Engineer: The target is cytochrome C from Arcobacteraceae: MKNLILIITIFVSSLFAESFSNNKADVAPVNNQLYIKECGSCHFPYQPGLLPAKAWNKMMVNLDNHFNSDASLNEANLQTLTKYLNDNSAEKNMQYKRSNRIVSSLGKNEIPDSISTTPYMIKKHKDIKKDLITQNEVKGLFNCMACHKTADKGIYGERDINIPNFGRWKN

The starting design is a 73-residue minibinder: SEFADENVSDDELIEAGRRVYEQLEANGEDDDSPSDDLATDVGAAVRYLEMPDTGPEKRAAAREYLRQFLAAQ

A model of the two together, with the target as the first chain:
Amino acid sequence: MKNLILIITIFVSSLFAESFSNNKADVAPVNNQLYIKECGSCHFPYQPGLLPAKAWNKMMVNLDNHFNSDASLNEANLQTLTKYLNDNSAEKNMQYKRSNRIVSSLGKNEIPDSISTTPYMIKKHKDIKKDLITQNEVKGLFNCMACHKTADKGIYGERDINIPNFGRWKN
Amino acid sequence: SEFADENVSDDELIEAGRRVYEQLEANGEDDDSPSDDLATDVGAAVRYLEMPDTGPEKRAAAREYLRQFLAAQ
Repeated sequence: MKNLILIITIFVSSLFAESFSNNKADVAPVNNQLYIKECGSCHFPYQPGLLPAKAWNKMMVNLDNHFNSDASLNEANLQTLTKYLNDNSAEKNMQYKRSNRIVSSLGKNEIPDSISTTPYMIKKHKDIKKDLITQNEVKGLFNCMACHKTADKGIYGERDINIPNFGRWKN
Repeated sequence: SEFADENVSDDELIEAGRRVYEQLEANGEDDDSPSDDLATDVGAAVRYLEMPDTGPEKRAAAREYLRQFLAAQ
């Protein structure tokens, strides 16, 4: 009886942990062609699971001044892509590691302005020399693909990093 | 431990879970380490339990995870 109770308790904990972290990709990959076309023209199309829905909604109502650029969409595409982002936002995909950690790092009512300014992303990049981030080949933390060569596949692990003018972060 | 009690409140679990999450984050761990995975699971369980639109199955799993984890501390 005691050993059976321990087995059941361990089994329940394993199922919960499996639900949160049993995925090969760190973030759910992008699977929407309209999104790739409209939001991937200037930078790679960030996975929707990198921000909570409230942050996406704030961004989508201000596309006429999208980080000092006009990224406005027609009304039909705006509605379609806003729904796509909301349905696939970080808090909807907590089984994926990066979505999970991004949401977990946010205050209850905190709405981040960008992926790179979330508390989780700030912490993950704090040990990288500033010169490596500001160099011409990178330009800023918004440019995930400059270092994360498989970011377009939702893979952000340290073994897949190659920093311009530095090399691999972890072998 | 107060967390072994099946009737411990969600608010107590959330508060204690958040403090543990903050300790795990403050210690700084390598990406994909066991303690990084633990911080991720604790943080997710806290957020699922505190978010009003979490479904009942996931809310119950998050509550039980936190209760068992905190009781073992």

How does it sit?

Analyst: All the structures and outcomes here are computed, not measured. The binder's Glu25, Asp31, Asp32 and Asp36 form salt bridges with a basic target patch of Lys97, Arg98, Arg101 and Lys124. Binder helix 2 lies against the target's Phe20, Met94 and the stretch from Asn100 to Ser104. From helix 1, Tyr21 rests on target Ser104, and from helix 3, Tyr65 meets target Phe16. Each design is compared with the template, the best so far.

Engineer: A44L replaces a helix 2 alanine that only grazes the target's Met94, Asn100 and Ser104. Is it predicted to outperform the template at binding?

Analyst: Yes, it is, and it becomes the template. Leu44 packs against target Phe20 and Met94, probably covering a hydrophobic surface that alanine is too small to bury.

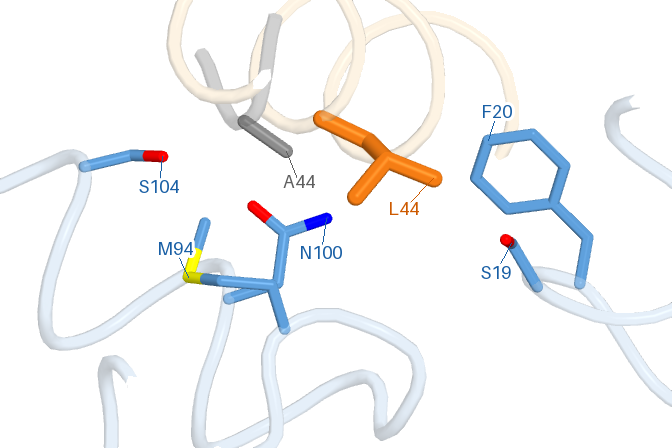
A44L near target Phe20 and Met94, with the old side chain gray, the new one orange and target residues blue. Throughout, dashed lines are the polar contacts of just the one model drawn; some don't hold up in repeat predictions, and the text doesn't count them.

Engineer: Binder Arg47, also on helix 2, lies against target Met94 and Val103 and hydrogen-bonds to the latter's backbone. Is R47I predicted to be the better binder?

Analyst: No, far worse, and it cannot be placed reliably on the target. Isoleucine's side chain makes no hydrogen bonds, which may matter here.

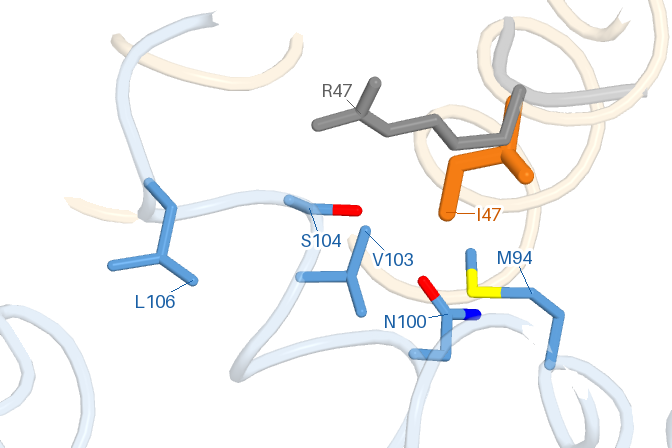
R47I laid onto the template's pose, near target Met94, Val103 and Ser104.

Engineer: L44V shortens the leucine resting on target Phe20 and Met94. Does it reduce binding?

Analyst: Yes, predicted binding falls sharply. Val44 keeps both partners and adds target Gln95 and Asn100, so the contacts offer no clear explanation. Valine branches close to the backbone and may suit the helix less well.

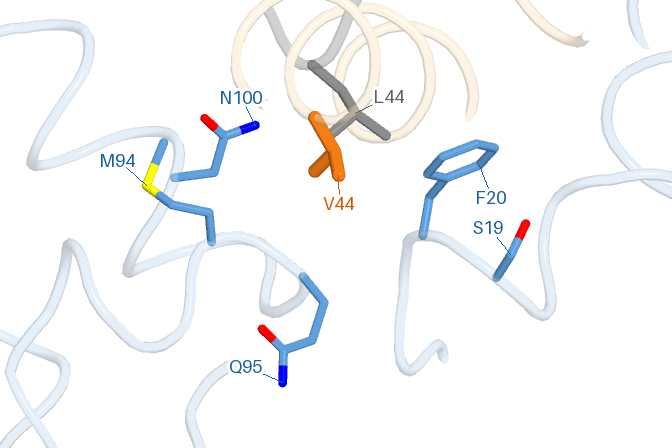
L44V among target Phe20, Met94, Gln95 and Asn100.

Engineer: Thr40, on binder helix 2, hydrogen-bonds with target Asn100 and Arg101. After T40E, does the design bind more or less avidly?

Analyst: Less avidly, the prediction suggests. Glu40 forms a salt bridge with target Lys97, but binder Asp31 and Asp32 lose theirs. The added acid seems to compete for a lysine that already has partners.

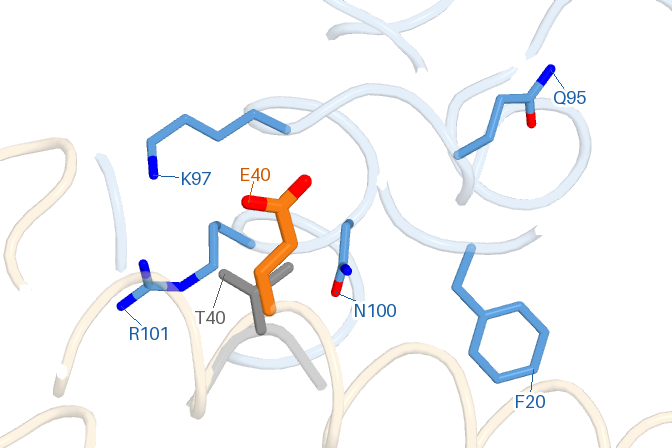
T40E beside target Lys97, Asn100 and Arg101.

Engineer: R47M puts methionine where arginine meets target Met94 and Val103. Does it outperform the template?

Analyst: No, it is predicted to underperform badly, with no dependable pose. Methionine is long and flexible, so reach without a polar group appears insufficient.

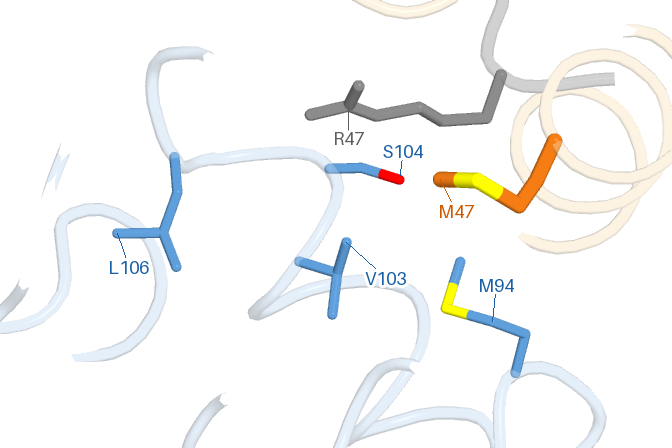
R47M near target Met94, Val103 and Leu106.

Engineer: Binder Tyr21 leans on target Arg101 and Ser104 and hydrogen-bonds to that arginine. Is Y21L predicted to bind better?

Analyst: No, much worse, and its placement is uncertain. Leucine lacks both the ring and the hydroxyl, and either loss could be responsible.

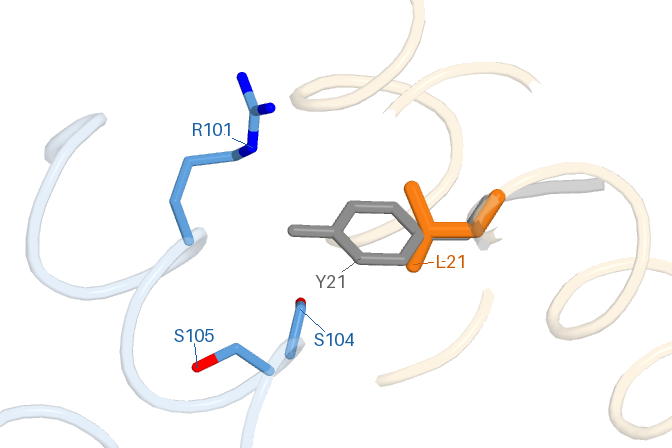
Y21L laid onto the template's pose, beside target Arg101, Ser104 and Ser105.

Engineer: Met51, in a binder loop, just brushes target Glu91. Does M51H reduce binding?

Analyst: Yes, computed binding drops. His51 has no lasting target contact, while binder Glu29 gains a salt bridge with target Lys126. These changes do not readily explain the decline.

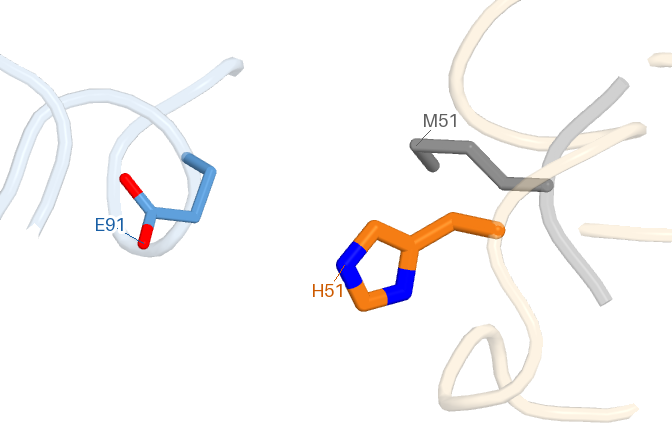
M51H near target Glu91.

Engineer: E25F+N27L changes helix 1. Glu25 forms a salt bridge with target Arg101 and meets target Lys123 through packing and a backbone hydrogen bond, while Asn27 has no stable partner. Is binding more or less avid?

Analyst: Far more avid, as modelled, and both substitutions join A44L in the template. Phe25 lies against target Ser105, Tyr120 and Lys123, keeping the backbone bond, while Leu27 only skims Lys123. Binder Tyr21 gains a hydrogen bond to Ser105, though Arg47 loses its bond to target Val103. Burying the new ring plausibly helps, but neither substitution is isolated.

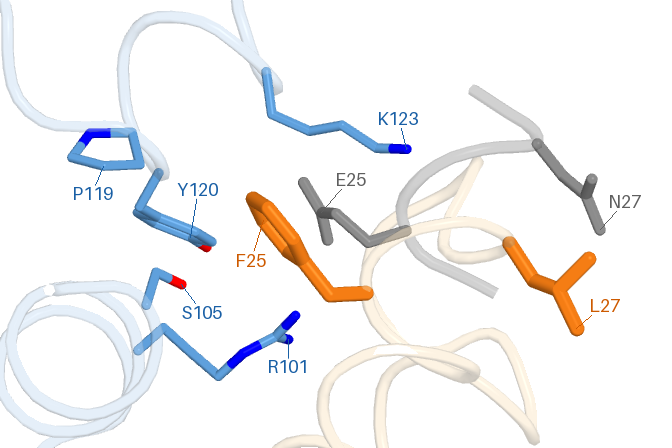
E25F+N27L near target Ser105, Tyr120 and Lys123.

Engineer: F25H+Y48M replaces that phenylalanine and a helix 2 tyrosine that currently has no steady contact. Does it outperform the template?

Analyst: No, it is expected to bind far worse, and no convincing pose emerges. The more polar histidine may pack poorly, although Y48M could also contribute.

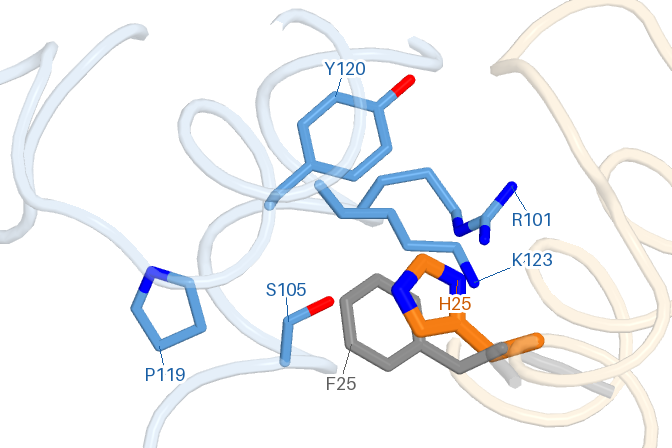
F25H laid onto the template's pose, near target Ser105, Tyr120 and Lys123.

Engineer: Binder Leu27 skims target Lys123, and Asp36 on helix 2 bridges target Lys97 and Arg101. Is L27F+D36L predicted to be the better binder?

Analyst: No, far worse. Phe27 finds no consistent partner, and Leu36 merely rests against Arg101. Binder Tyr21 loses its hold on that arginine, which pairs with binder Asp31. Removing the charge at 36 is a likely cause, though the substitutions cannot be separated.

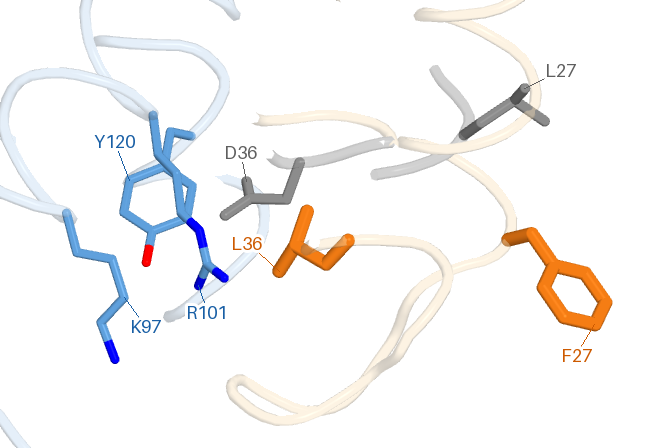
L27F+D36L near target Lys97, Arg101 and Tyr120.

Engineer: Y21F removes the hydroxyl from the tyrosine that hydrogen-bonds to target Arg101 and Ser105. Does it reduce binding?

Analyst: Yes, the predicted loss is large. Phe21 still packs against target Arg101 and Ser104, but both hydrogen bonds disappear. Since the ring stays, this points to the hydroxyl as important.

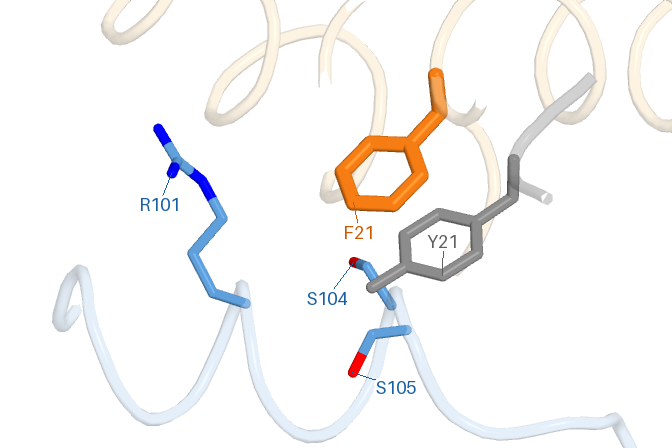
Y21F beside target Arg101, Ser104 and Ser105.

Engineer: After Y21R, which puts arginine in place of that same tyrosine, is binding more or less avid?

Analyst: Much less avid in the prediction, with no trustworthy pose. Arginine can donate hydrogen bonds, but it lacks the ring and would probably repel target Arg101.

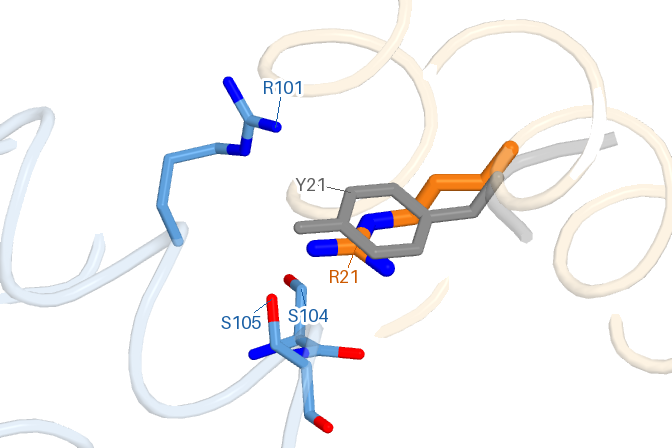
Y21R laid onto the template's pose, beside target Arg101, Ser104 and Ser105.

Engineer: D36Y replaces the aspartate paired with target Lys97 and Arg101. Does it outperform the template?

Analyst: No, modelled binding is far poorer, and the binder's position is unresolved. Like leucine, tyrosine cannot form salt bridges, and this single substitution strengthens the case for an acid here.

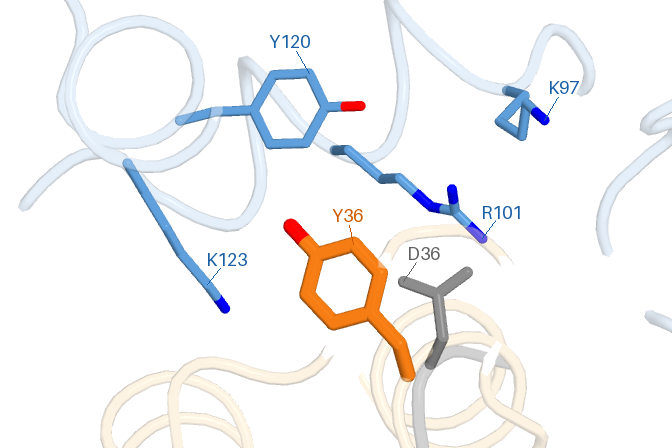
D36Y near target Lys97, Arg101, Tyr120 and Lys123.

Engineer: Binder Arg47 now only packs against target Met94 and Val103. Is R47N predicted to be the better binder?

Analyst: Yes, predicted better, and it enters the template. The pose shifts, and Asn47 keeps Met94 while hydrogen-bonding to target Asn100 and Ser104. Binder Leu44 also engages Asn100, and Tyr48 settles on target Phe20. A short amide seems to match these polar neighbors in a way isoleucine and methionine cannot, and better than the long arginine does.

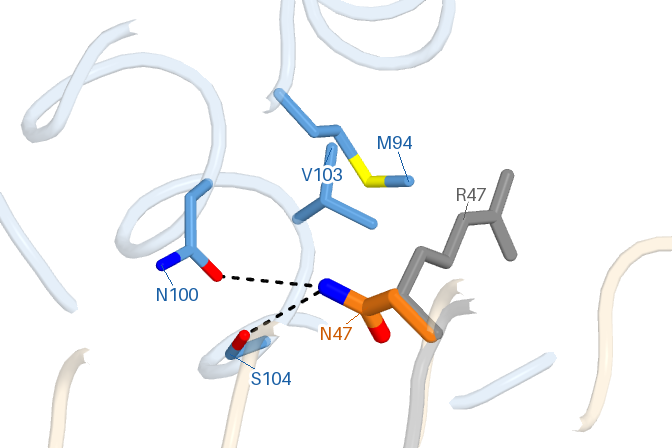
R47N with the old binder laid onto the new pose, near target Met94, Asn100 and Ser104.

Engineer: In this template, Tyr21 lies across target Arg101, Ser104 and Ser105, with both hydrogen bonds intact. Does Y21R reduce binding here?

Analyst: Yes, predicted binding again falls steeply, without a reliable pose. The shift apparently makes a positive charge beside Arg101 no more welcome.

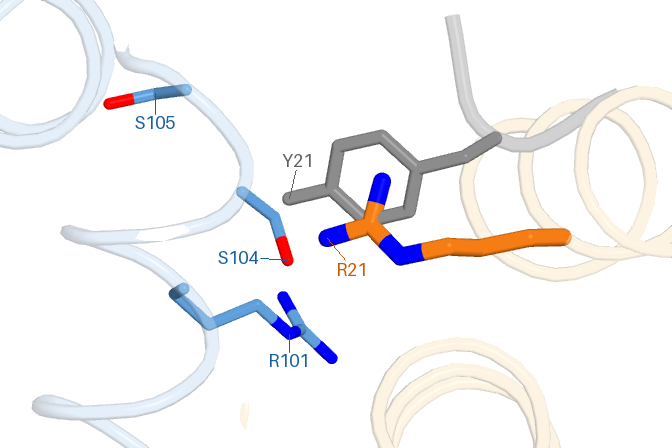
Y21R near target Arg101, Ser104 and Ser105.

Engineer: On binder helix 2, Ala39 hardly reaches target Arg101, and Tyr48 covers target Phe20 and Met94. After A39I+Y48R, is binding more or less avid?

Analyst: Far less avid, by prediction. The pose moves, Ile39 presses on Arg101, and Arg48 trades the hydrophobic contacts for a hydrogen bond to target Ser19. Binder Tyr21 loses its bond to target Ser105. Crowding at 39, lost packing at 48 or both could be responsible.

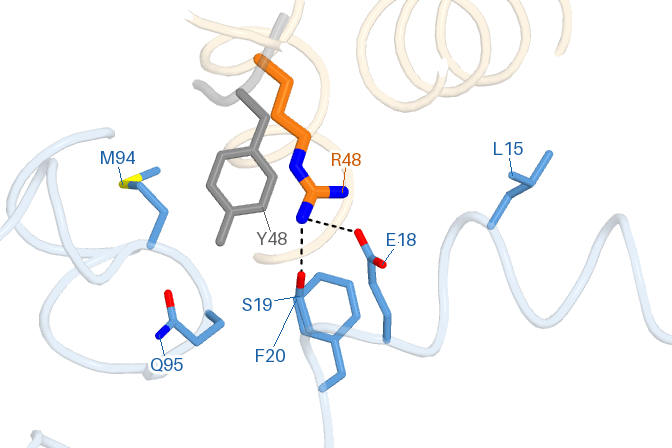
Y48R near target Ser19, Phe20 and Met94.

Engineer: Binder Met51 now rests on target Met94. Does M51F outperform the template?

Analyst: No, they are predicted to perform alike, so methionine stays. Phe51 touches target Glu91 and Val103 as well as Met94, without evident benefit. Given the histidine result, this position may simply prefer a hydrophobic side chain.

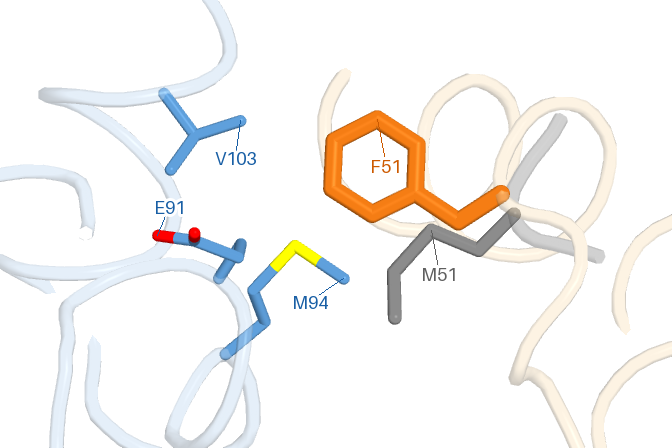
M51F beside target Glu91, Met94 and Val103.

Engineer: D36E lengthens the acid bridging target Lys97 and Arg101. Is it predicted to bind better?

Analyst: No, predicted comparable, and aspartate stays. In a shifted pose, Glu36 pairs with target Arg101, Lys123 and Lys124, while binder Asp32 loses Lys97 and Leu44 leaves target Phe20. Gains and losses may cancel, and charge seems to matter more than length.

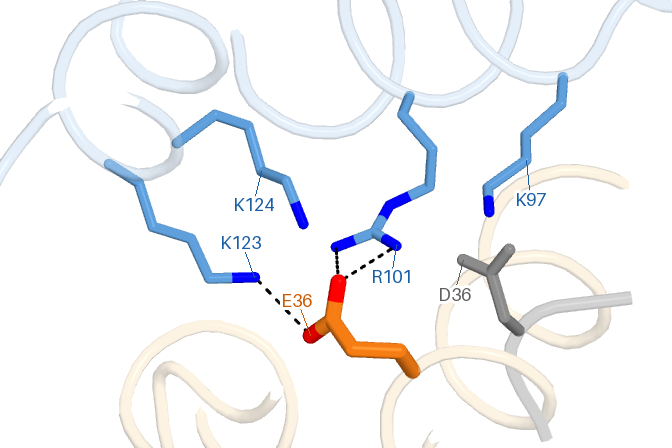
D36E among target Lys97, Arg101, Lys123 and Lys124.

Engineer: Which design is best overall?

Analyst: The one carrying E25F+N27L+A44L+R47N, which has a confidently modelled interface and is predicted to bind far better than the start: SEFADENVSDDELIEAGRRVYEQLFALGEDDDSPSDDLATDVGLAVNYLEMPDTGPEKRAAAREYLRQFLAAQ

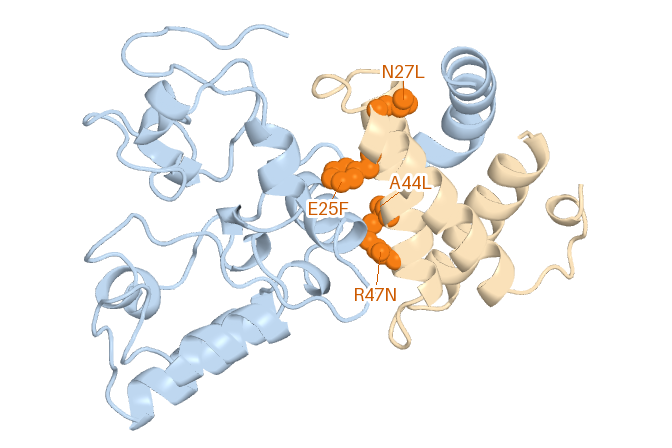
The final complex, with the target pale blue, the binder pale orange and the side chains that differ from the start as orange spheres.

Engineer: What does this target want from a binder?

Analyst: On binder helix 1, the predictions favor tyrosine at 21, whose hydroxyl reaches target Arg101 and Ser105. They also favor Phe25 against target Tyr120 and Lys123, although its gain appears only together with Leu27.

On helix 2, they favor either acid at 36, facing the basic patch alongside the loop's Asp31 and Asp32, and a neutral threonine at 40. Leucine at 44 suits the target's Phe20 and Met94, probably helped by binder Tyr48, and asparagine at 47 suits the target's Asn100 and Ser104. Loop position 51 accepts methionine or phenylalanine.

They disfavor replacing Tyr21, removing the charge at 36, adding an acid at 40, shrinking Leu44, making 47 purely hydrophobic or putting histidine at 51. Extra contacts alone do not ensure better predicted binding, especially when they cost a neighbor its partner.